A helical minibinder for an archaeal N-acetylmuramoyl-L-alanine amidase

The binder covers a surface made mostly of loops, where exposed aromatic and leucine side chains lie among lysines and asparagines. This surface belongs to an archaeal N-acetylmuramoyl-L-alanine amidase, and the sequence shown may be just one domain of it.

Target sequence: MEPLKKVKFIAVHHSQRKIDSVKRIKNLHIKIRGWEDIGYHYLIDKKGKIYFGRSEKFIGAHVFGYNKNSIGICLIGNFDEEKPTKKQIQTLIKFLKEKVRKFKIPIKNILGHREFLNVTKTCPGKFIDMEKIRRMLM

Starting binder, 68 residues: MTAVERFYREAQSLYAALREIADGVDGELKLLRQPGVASRATREYYNRLNERYIDAVLRYREAKAAAQ

Folding the sequences together gives this model.
Amino acid sequence: MEPLKKVKFIAVHHSQRKIDSVKRIKNLHIKIRGWEDIGYHYLIDKKGKIYFGRSEKFIGAHVFGYNKNSIGICLIGNFDEEKPTKKQIQTLIKFLKEKVRKFKIPIKNILGHREFLNVTKTCPGKFIDMEKIRRMLM
Amino acid sequence: MTAVERFYREAQSLYAALREIADGVDGELKLLRQPGVASRATREYYNRLNERYIDAVLRYREAKAAAQ
């Protein structure tokens, strides 16, 4: 796996399944897709527990054209159909504050997957309000 | 042409080039993640284009913010 050197963005995703797990996502990425590791660096379940995915030392596989310059975090759930839990958002905000400070990322570069230039997806789901999340980081 | 339009067009041209390489070597992109399988020249070219793409995107975003 190639080293991650220049972090310019943090990308927020959802797993797009209401009932999901880190184990299922690892199996999908590694066993089914044949990747060397899960594509996301971090994941947050509905109870607000954070999990390590792929080490931050390496580039992820989560946004085409941006993998070499971004940290990826996946919220477990389908947020086109349901709202995130309060605990998921609380953990996400704590995480984002820590990484913004660590990597000196402008808050305007904390993006949902759909907000990246040339992306036509709804990820991380319509009920994930990225403007509100960015305001909570200020 | 404004700075916003210039950087946007540059980003789009670079994105199209990145996408063309990726689509043309879909199985080869899996190989590019394994050292020594894909040509070094192809990996280095893709990476240099990607650096230019990210720079163009960041300049576009800065120019867009400044124009508001």

All structures and outcomes here come from a computer model, and nothing is measured in the lab. Target residues are labelled as such, and all others are the binder's.

At the start, binder helix 1 and the following loop gather Y15, L18, R19 and A22 around target F64, while Y8 and Q12 meet target L117 and N118. Helix 3 lays Y53, I54 and V57 against target Y66, flanked by hydrogen bonds from N47, N50 and R61. Each variant is made from the best design so far and compared with it, and its substitutions carry forward only if it ranks better.

1. Q12Y/R61Q changes two hydrogen-bonding residues. Q12 bonds to target N118, while R61 bonds to target N109 and the backbone of target K108 and rests against target L111. The variant ranks far worse. The model cannot place it reliably, perhaps because polar anchors on two helices are disturbed at once.

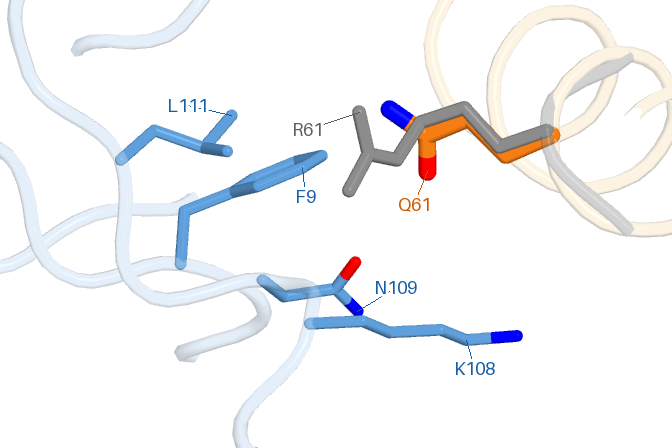
R61Q overlaid on the earlier pose, with the old side chain gray, the new one orange, and target F9, K108, N109 and L111 blue. These views use one predicted model apiece and draw its polar contacts as dashes; only those that persist from model to model count as bonds in the text.

2. Q12S/L58E shortens the partner of target N118 and replaces a helix 3 leucine lying against target K8 and F9. Predicted affinity is lower. E58 forms a salt bridge with target K108, but S12 only grazes target L117. The new charge pair apparently does not repay the lost hydrogen bonding and nonpolar contact.

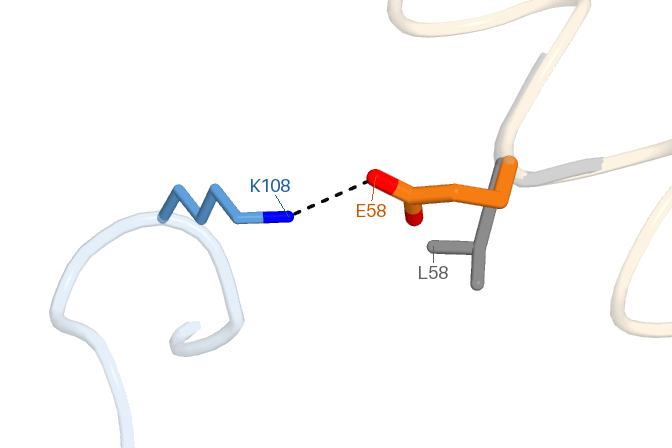
L58E beside target K108, with the old binder overlaid on the new pose.

3. In K30F/Y53V/R61V, K30 of helix 2 has no steady partner, Y53 touches and hydrogen-bonds to target Y66, and R61 holds target K108, N109 and L111. The result is a large predicted loss, with no dependable binding pose. Valine is probably too short to stand in for either helix 3 residue, and its branched shape suits helices poorly.

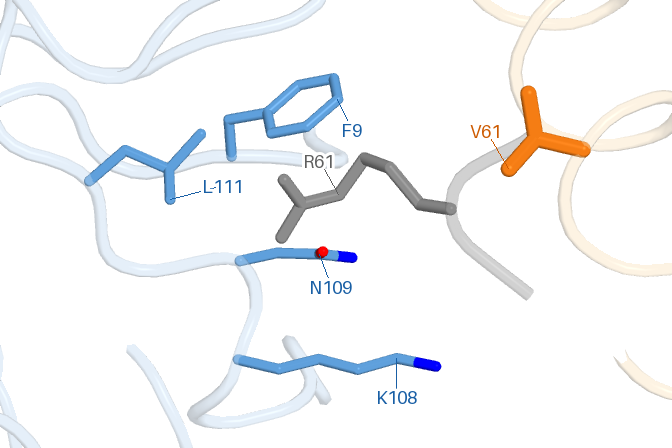
R61V overlaid on the earlier pose, near target F9, K108, N109 and L111.

4. Q12E/A38P/E62R alters the glutamine bonded to target N118, a loop alanine without lasting contact, and a helix 3 glutamate that brushes target K108. By the model, this variant is much less likely to bind. No reliable complex emerges. Losing the glutamine's hydrogen bond donor could matter, as could a stiffer loop or a positive charge near the target lysine.

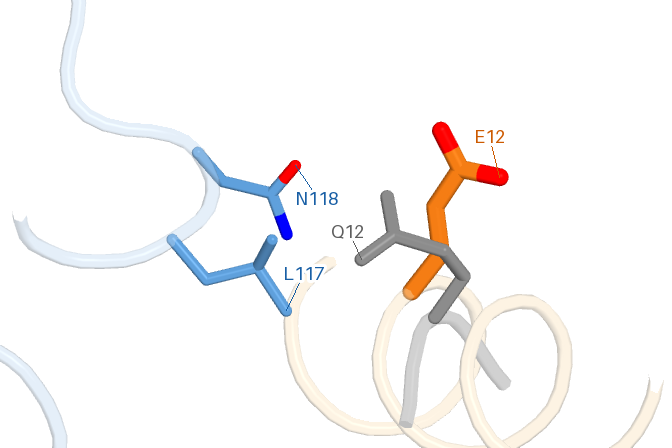
Q12E with target L117 and N118.

5. R33N/A65E replaces a helix 2 arginine that skims target W35, E36 and A61, and a helix 3 alanine with no regular partner. The variant ranks better and becomes the best design so far. N33 hydrogen-bonds to the backbone of target E2, and E65 forms a salt bridge with target K108. Either may account for the gain, since both give a nearly idle position a specific partner.

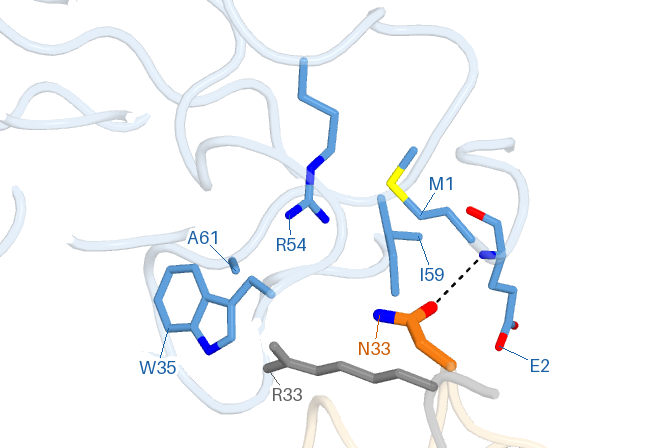
R33N among target M1, E2, W35, R54, I59 and A61.

6. Y15H/R61Q changes the helix 1 ring lying against target F64 and N118, along with the arginine bonded to target K108 and N109. A weaker binder is expected. H15 keeps both neighbours, whereas Q61 makes only glancing contact with target F9 and N109. The arginine's lost reach and bonds seem the likelier cause, though the smaller ring may contribute.

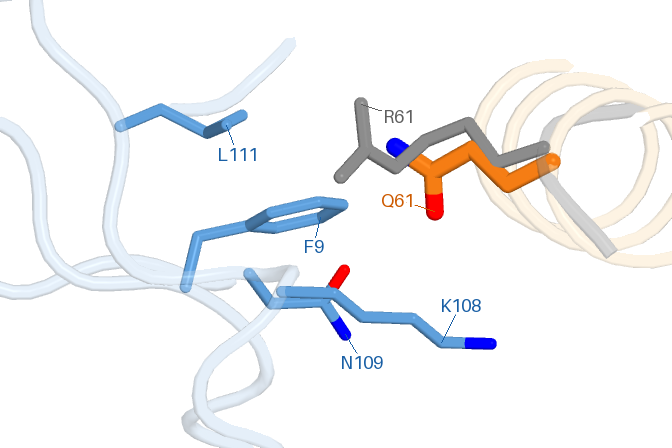
R61Q with target F9, K108, N109 and L111.

7. Y15E/L58A replaces the tyrosine on target F64 and N118 and the leucine on target F9. Predicted affinity is far lower, and the model settles on no pose. Both substitutions remove nonpolar surface from beside a target ring, and burying glutamate against phenylalanine is likely to be costly.

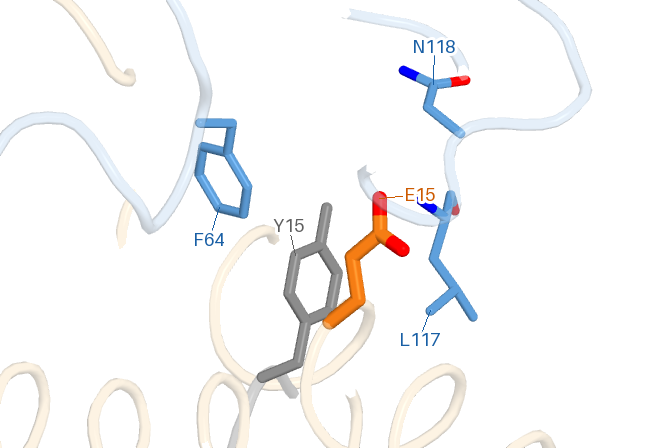
Y15E with target F64, L117 and N118.

8. R19I/Y46V/Y53H involves R19, which leans on target F64, Y46 of helix 3, which just reaches that ring, and Y53, now hydrogen-bonded to target Y66 and N118. It ranks far worse. I19 retains its contact, V46 has none, and H53 sits against target G65 and Y66, bonding to the glycine's backbone. Giving up two large rings may outweigh the contacts gained here and elsewhere.

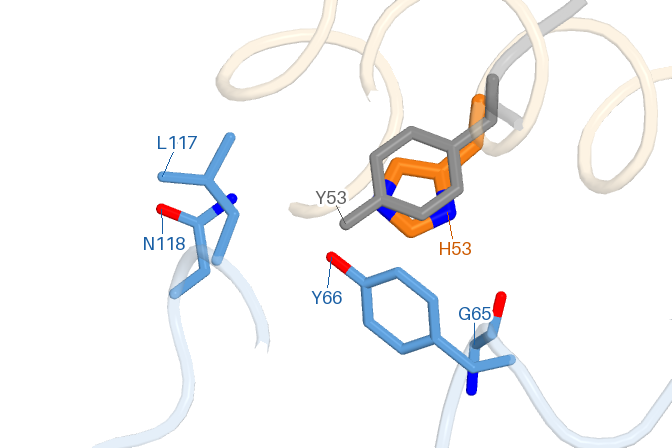
Y53H with target G65, Y66, L117 and N118.

9. A11G/Y15N/L32K changes a helix 1 alanine that grazes target L117, the tyrosine on target F64 and N118, and a helix 2 leucine against target I59 and K68. The predicted loss is large, and the binder's placement becomes uncertain. Each has a plausible cost: glycine loosens a helix, asparagine covers less surface, and K32 brings like charge toward target K68.

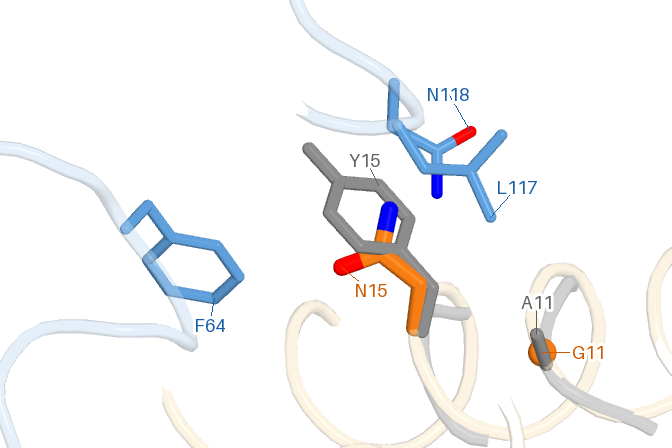
Y15N and A11G overlaid on the earlier pose, near target F64, L117 and N118.

10. R19Y/Y46N/Y53R exchanges a close and a marginal neighbour of target F64, plus the tyrosine bonded to target Y66 and N118. The model finds binding much less likely and offers no trustworthy pose. A flexible, charged arginine may be a poor replacement for the ring at 53, although the three effects cannot be separated.

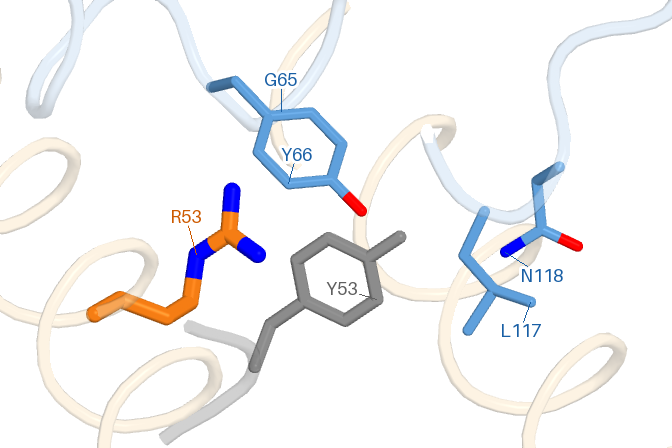
Y53R overlaid on the earlier pose, near target G65, Y66, L117 and N118.

11. V25I/L29E falls in helix 2, where V25 has no steady contact and L29 lies against target W35 and A61. Predicted affinity is higher, and both substitutions carry forward. E29 keeps the leucine's neighbours and adds a salt bridge with target R54, while I25 still lacks a partner. Glutamate probably suits this spot because its carbon stem can pack while its tip pairs with the arginine.

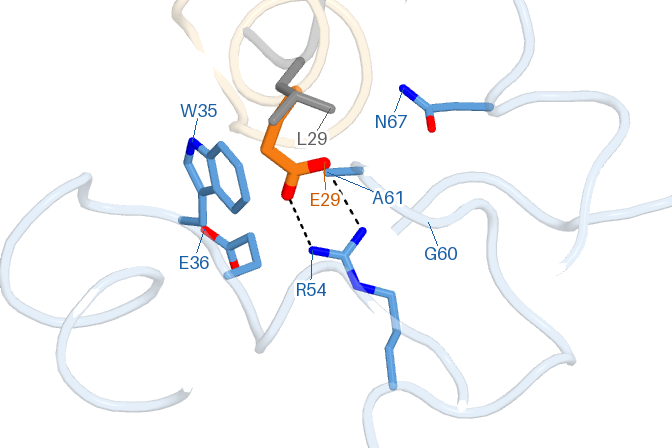
L29E among target W35, E36, R54, G60, A61 and N67.

12. R19V/E29G shrinks the arginine on target F64 and the glutamate that meets target W35, A61 and R54. This ranks worse. V19 still touches target F64, but G29 loses the salt bridge and hardly reaches target W35. That points to position 29, where glycine may also destabilize the helix.

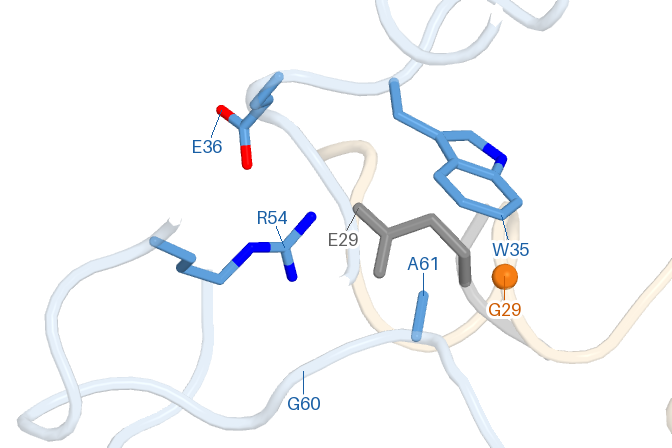
E29G with target W35, E36, R54, G60 and A61.

13. D23P/G27D/R43L changes residues in a loop, helix 2 and helix 3, none in steady contact with the target. The variant is expected to be a stronger binder and becomes the best design so far. The new residues' own contacts do not explain this, as only L43 even brushes the target, at its E2. However, I25 now nestles against target A61, H62 and V63, so a stiffer loop or the removal of a helical glycine may seat helix 2 better.

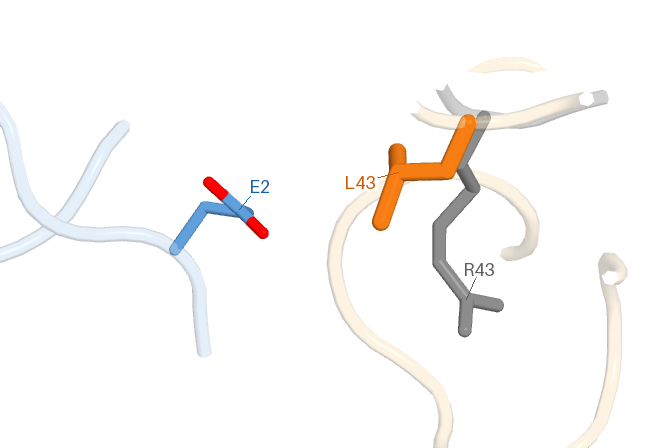
R43L with target E2.

14. N50L/Y60K lies in helix 3. N50 hydrogen-bonds to the backbone of target G65 and touches target K68, and Y60 rests on target L117. A large predicted loss follows, leaving no credible pose. Leucine cannot make the asparagine's hydrogen bond and lysine offers a target leucine less nonpolar surface, so either could be responsible.

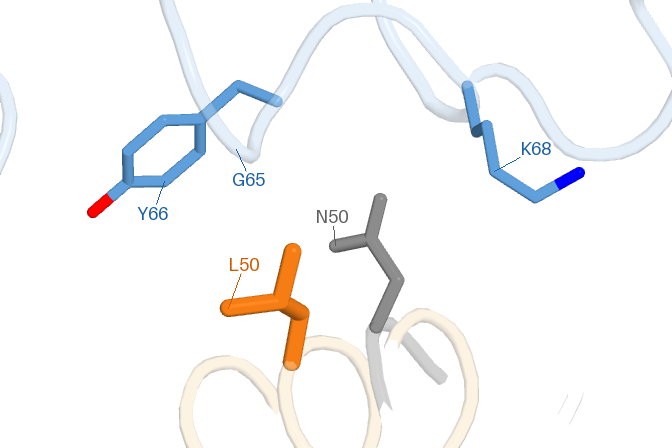
N50L overlaid on the earlier pose, near target G65, Y66 and K68.

15. E28D/Y53D places aspartate at two contact sites. E28 of helix 2 lies along target F64 and bonds to target N67 and the backbone of target G65, while Y53 engages target Y66 and N118. The variant ranks far worse and cannot be placed with confidence. A short acid replacing the ring at 53 is a likely cause, possibly compounded by reduced reach at 28.

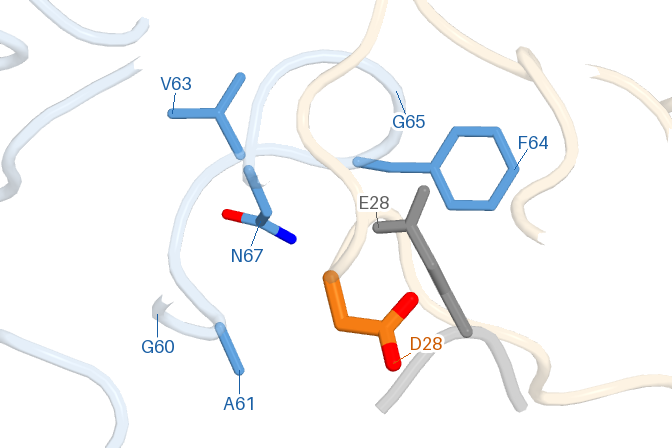
E28D overlaid on the earlier pose, near target V63, F64, G65 and N67.

16. R19K/E28Q alters two neighbours of target F64, of which E28 also bonds to target G65 and N67. Predicted affinity is lower. Both new residues still touch target F64, and Q28 keeps the backbone bond but loses the one to target N67. This suggests that a carboxylate, with two accepting oxygens, fits better than an amide, though K19 may share the cost.

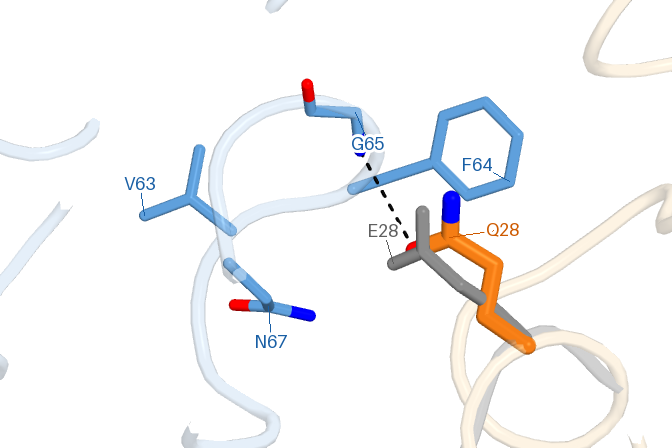
E28Q with target V63, F64, G65 and N67.

17. I25M/Q34S replaces the isoleucine set against target W35, A61, H62 and V63, and a loop glutamine that touches target E36 and bonds to the backbone of target G34. The ranking is about the same, so neither is kept. M25 adds target F64 to its neighbours and S34 bonds to target E36, while D26 stops packing against target W35. These shifts may roughly cancel.

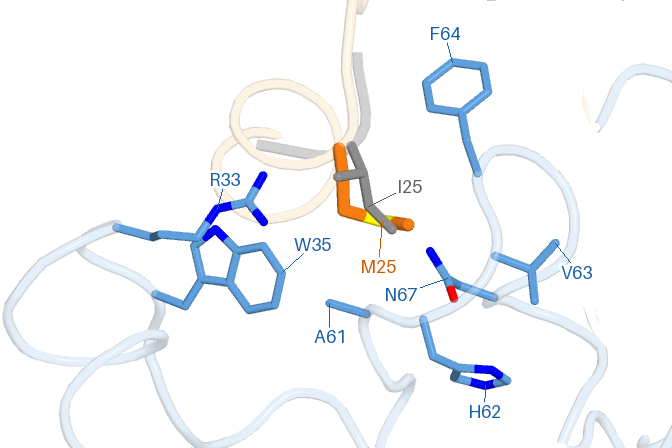
I25M among target W35, A61, H62, V63 and F64.

18. Y53F/E62D removes the hydroxyl from the tyrosine bonded to target Y66 and N118, and shortens the glutamate that skims target K108. Predicted affinity is essentially unchanged, and the best design so far stays. F53 loses the hydrogen bonds but lies against target G65 and Y66, and D62 forms a salt bridge with target K108. The ring seems to matter more than its hydroxyl, unless the new bridge masks a loss.

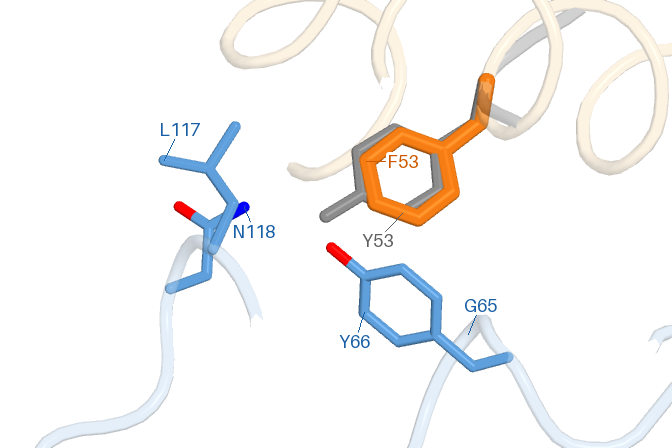
Y53F with target G65, Y66, L117 and N118.

The overall best design is variant 13, which carries D23P/V25I/G27D/L29E/R33N/R43L/A65E. It ranks far better than the start, and the model is confident of its interface.

Final binder: MTAVERFYREAQSLYAALREIAPGIDDEEKLLNQPGVASRATLEYYNRLNERYIDAVLRYREAKEAAQ

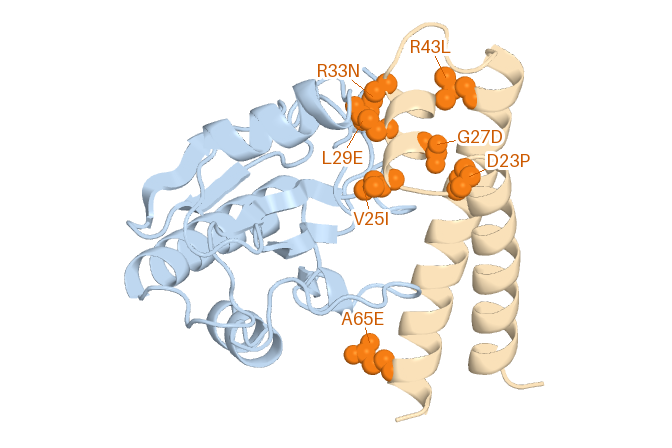
The whole final complex, with the target pale blue, the binder pale orange, and side chains that differ from the start as orange spheres.

The predictions favor a binder that encloses target F64 and Y66 with large rings and nonpolar surface. Y15, L18, R19 and A22 surround the first, and Y53, I54 and V57 cover the second. Position 15 does best as tyrosine, while 53 appears to accept tyrosine or phenylalanine. Isoleucine or methionine at 25 fits beside target W35, L58 covers target F9, and Y8 and Y60 cover target L117.

Around this core, the model favors polar side chains that reach specific partners: Q12 for target N118, E28 for target G65 and N67, N33 for the backbone of target E2, N50 for the backbone of target G65, and R61 for target K108 and N109. Glutamates at 29 and 65 pair with target R54 and K108, while D26 and E51 pair with target R33 and K6.

Because every variant combines substitutions, these preferences for single positions are inferences. Taken together, the predictions argue against small or charged residues at 15 and 53, shorter side chains at 28, 29 and 61, and trading existing packing for a salt bridge. They favor adding charge pairs where the packing survives or the position is otherwise unused.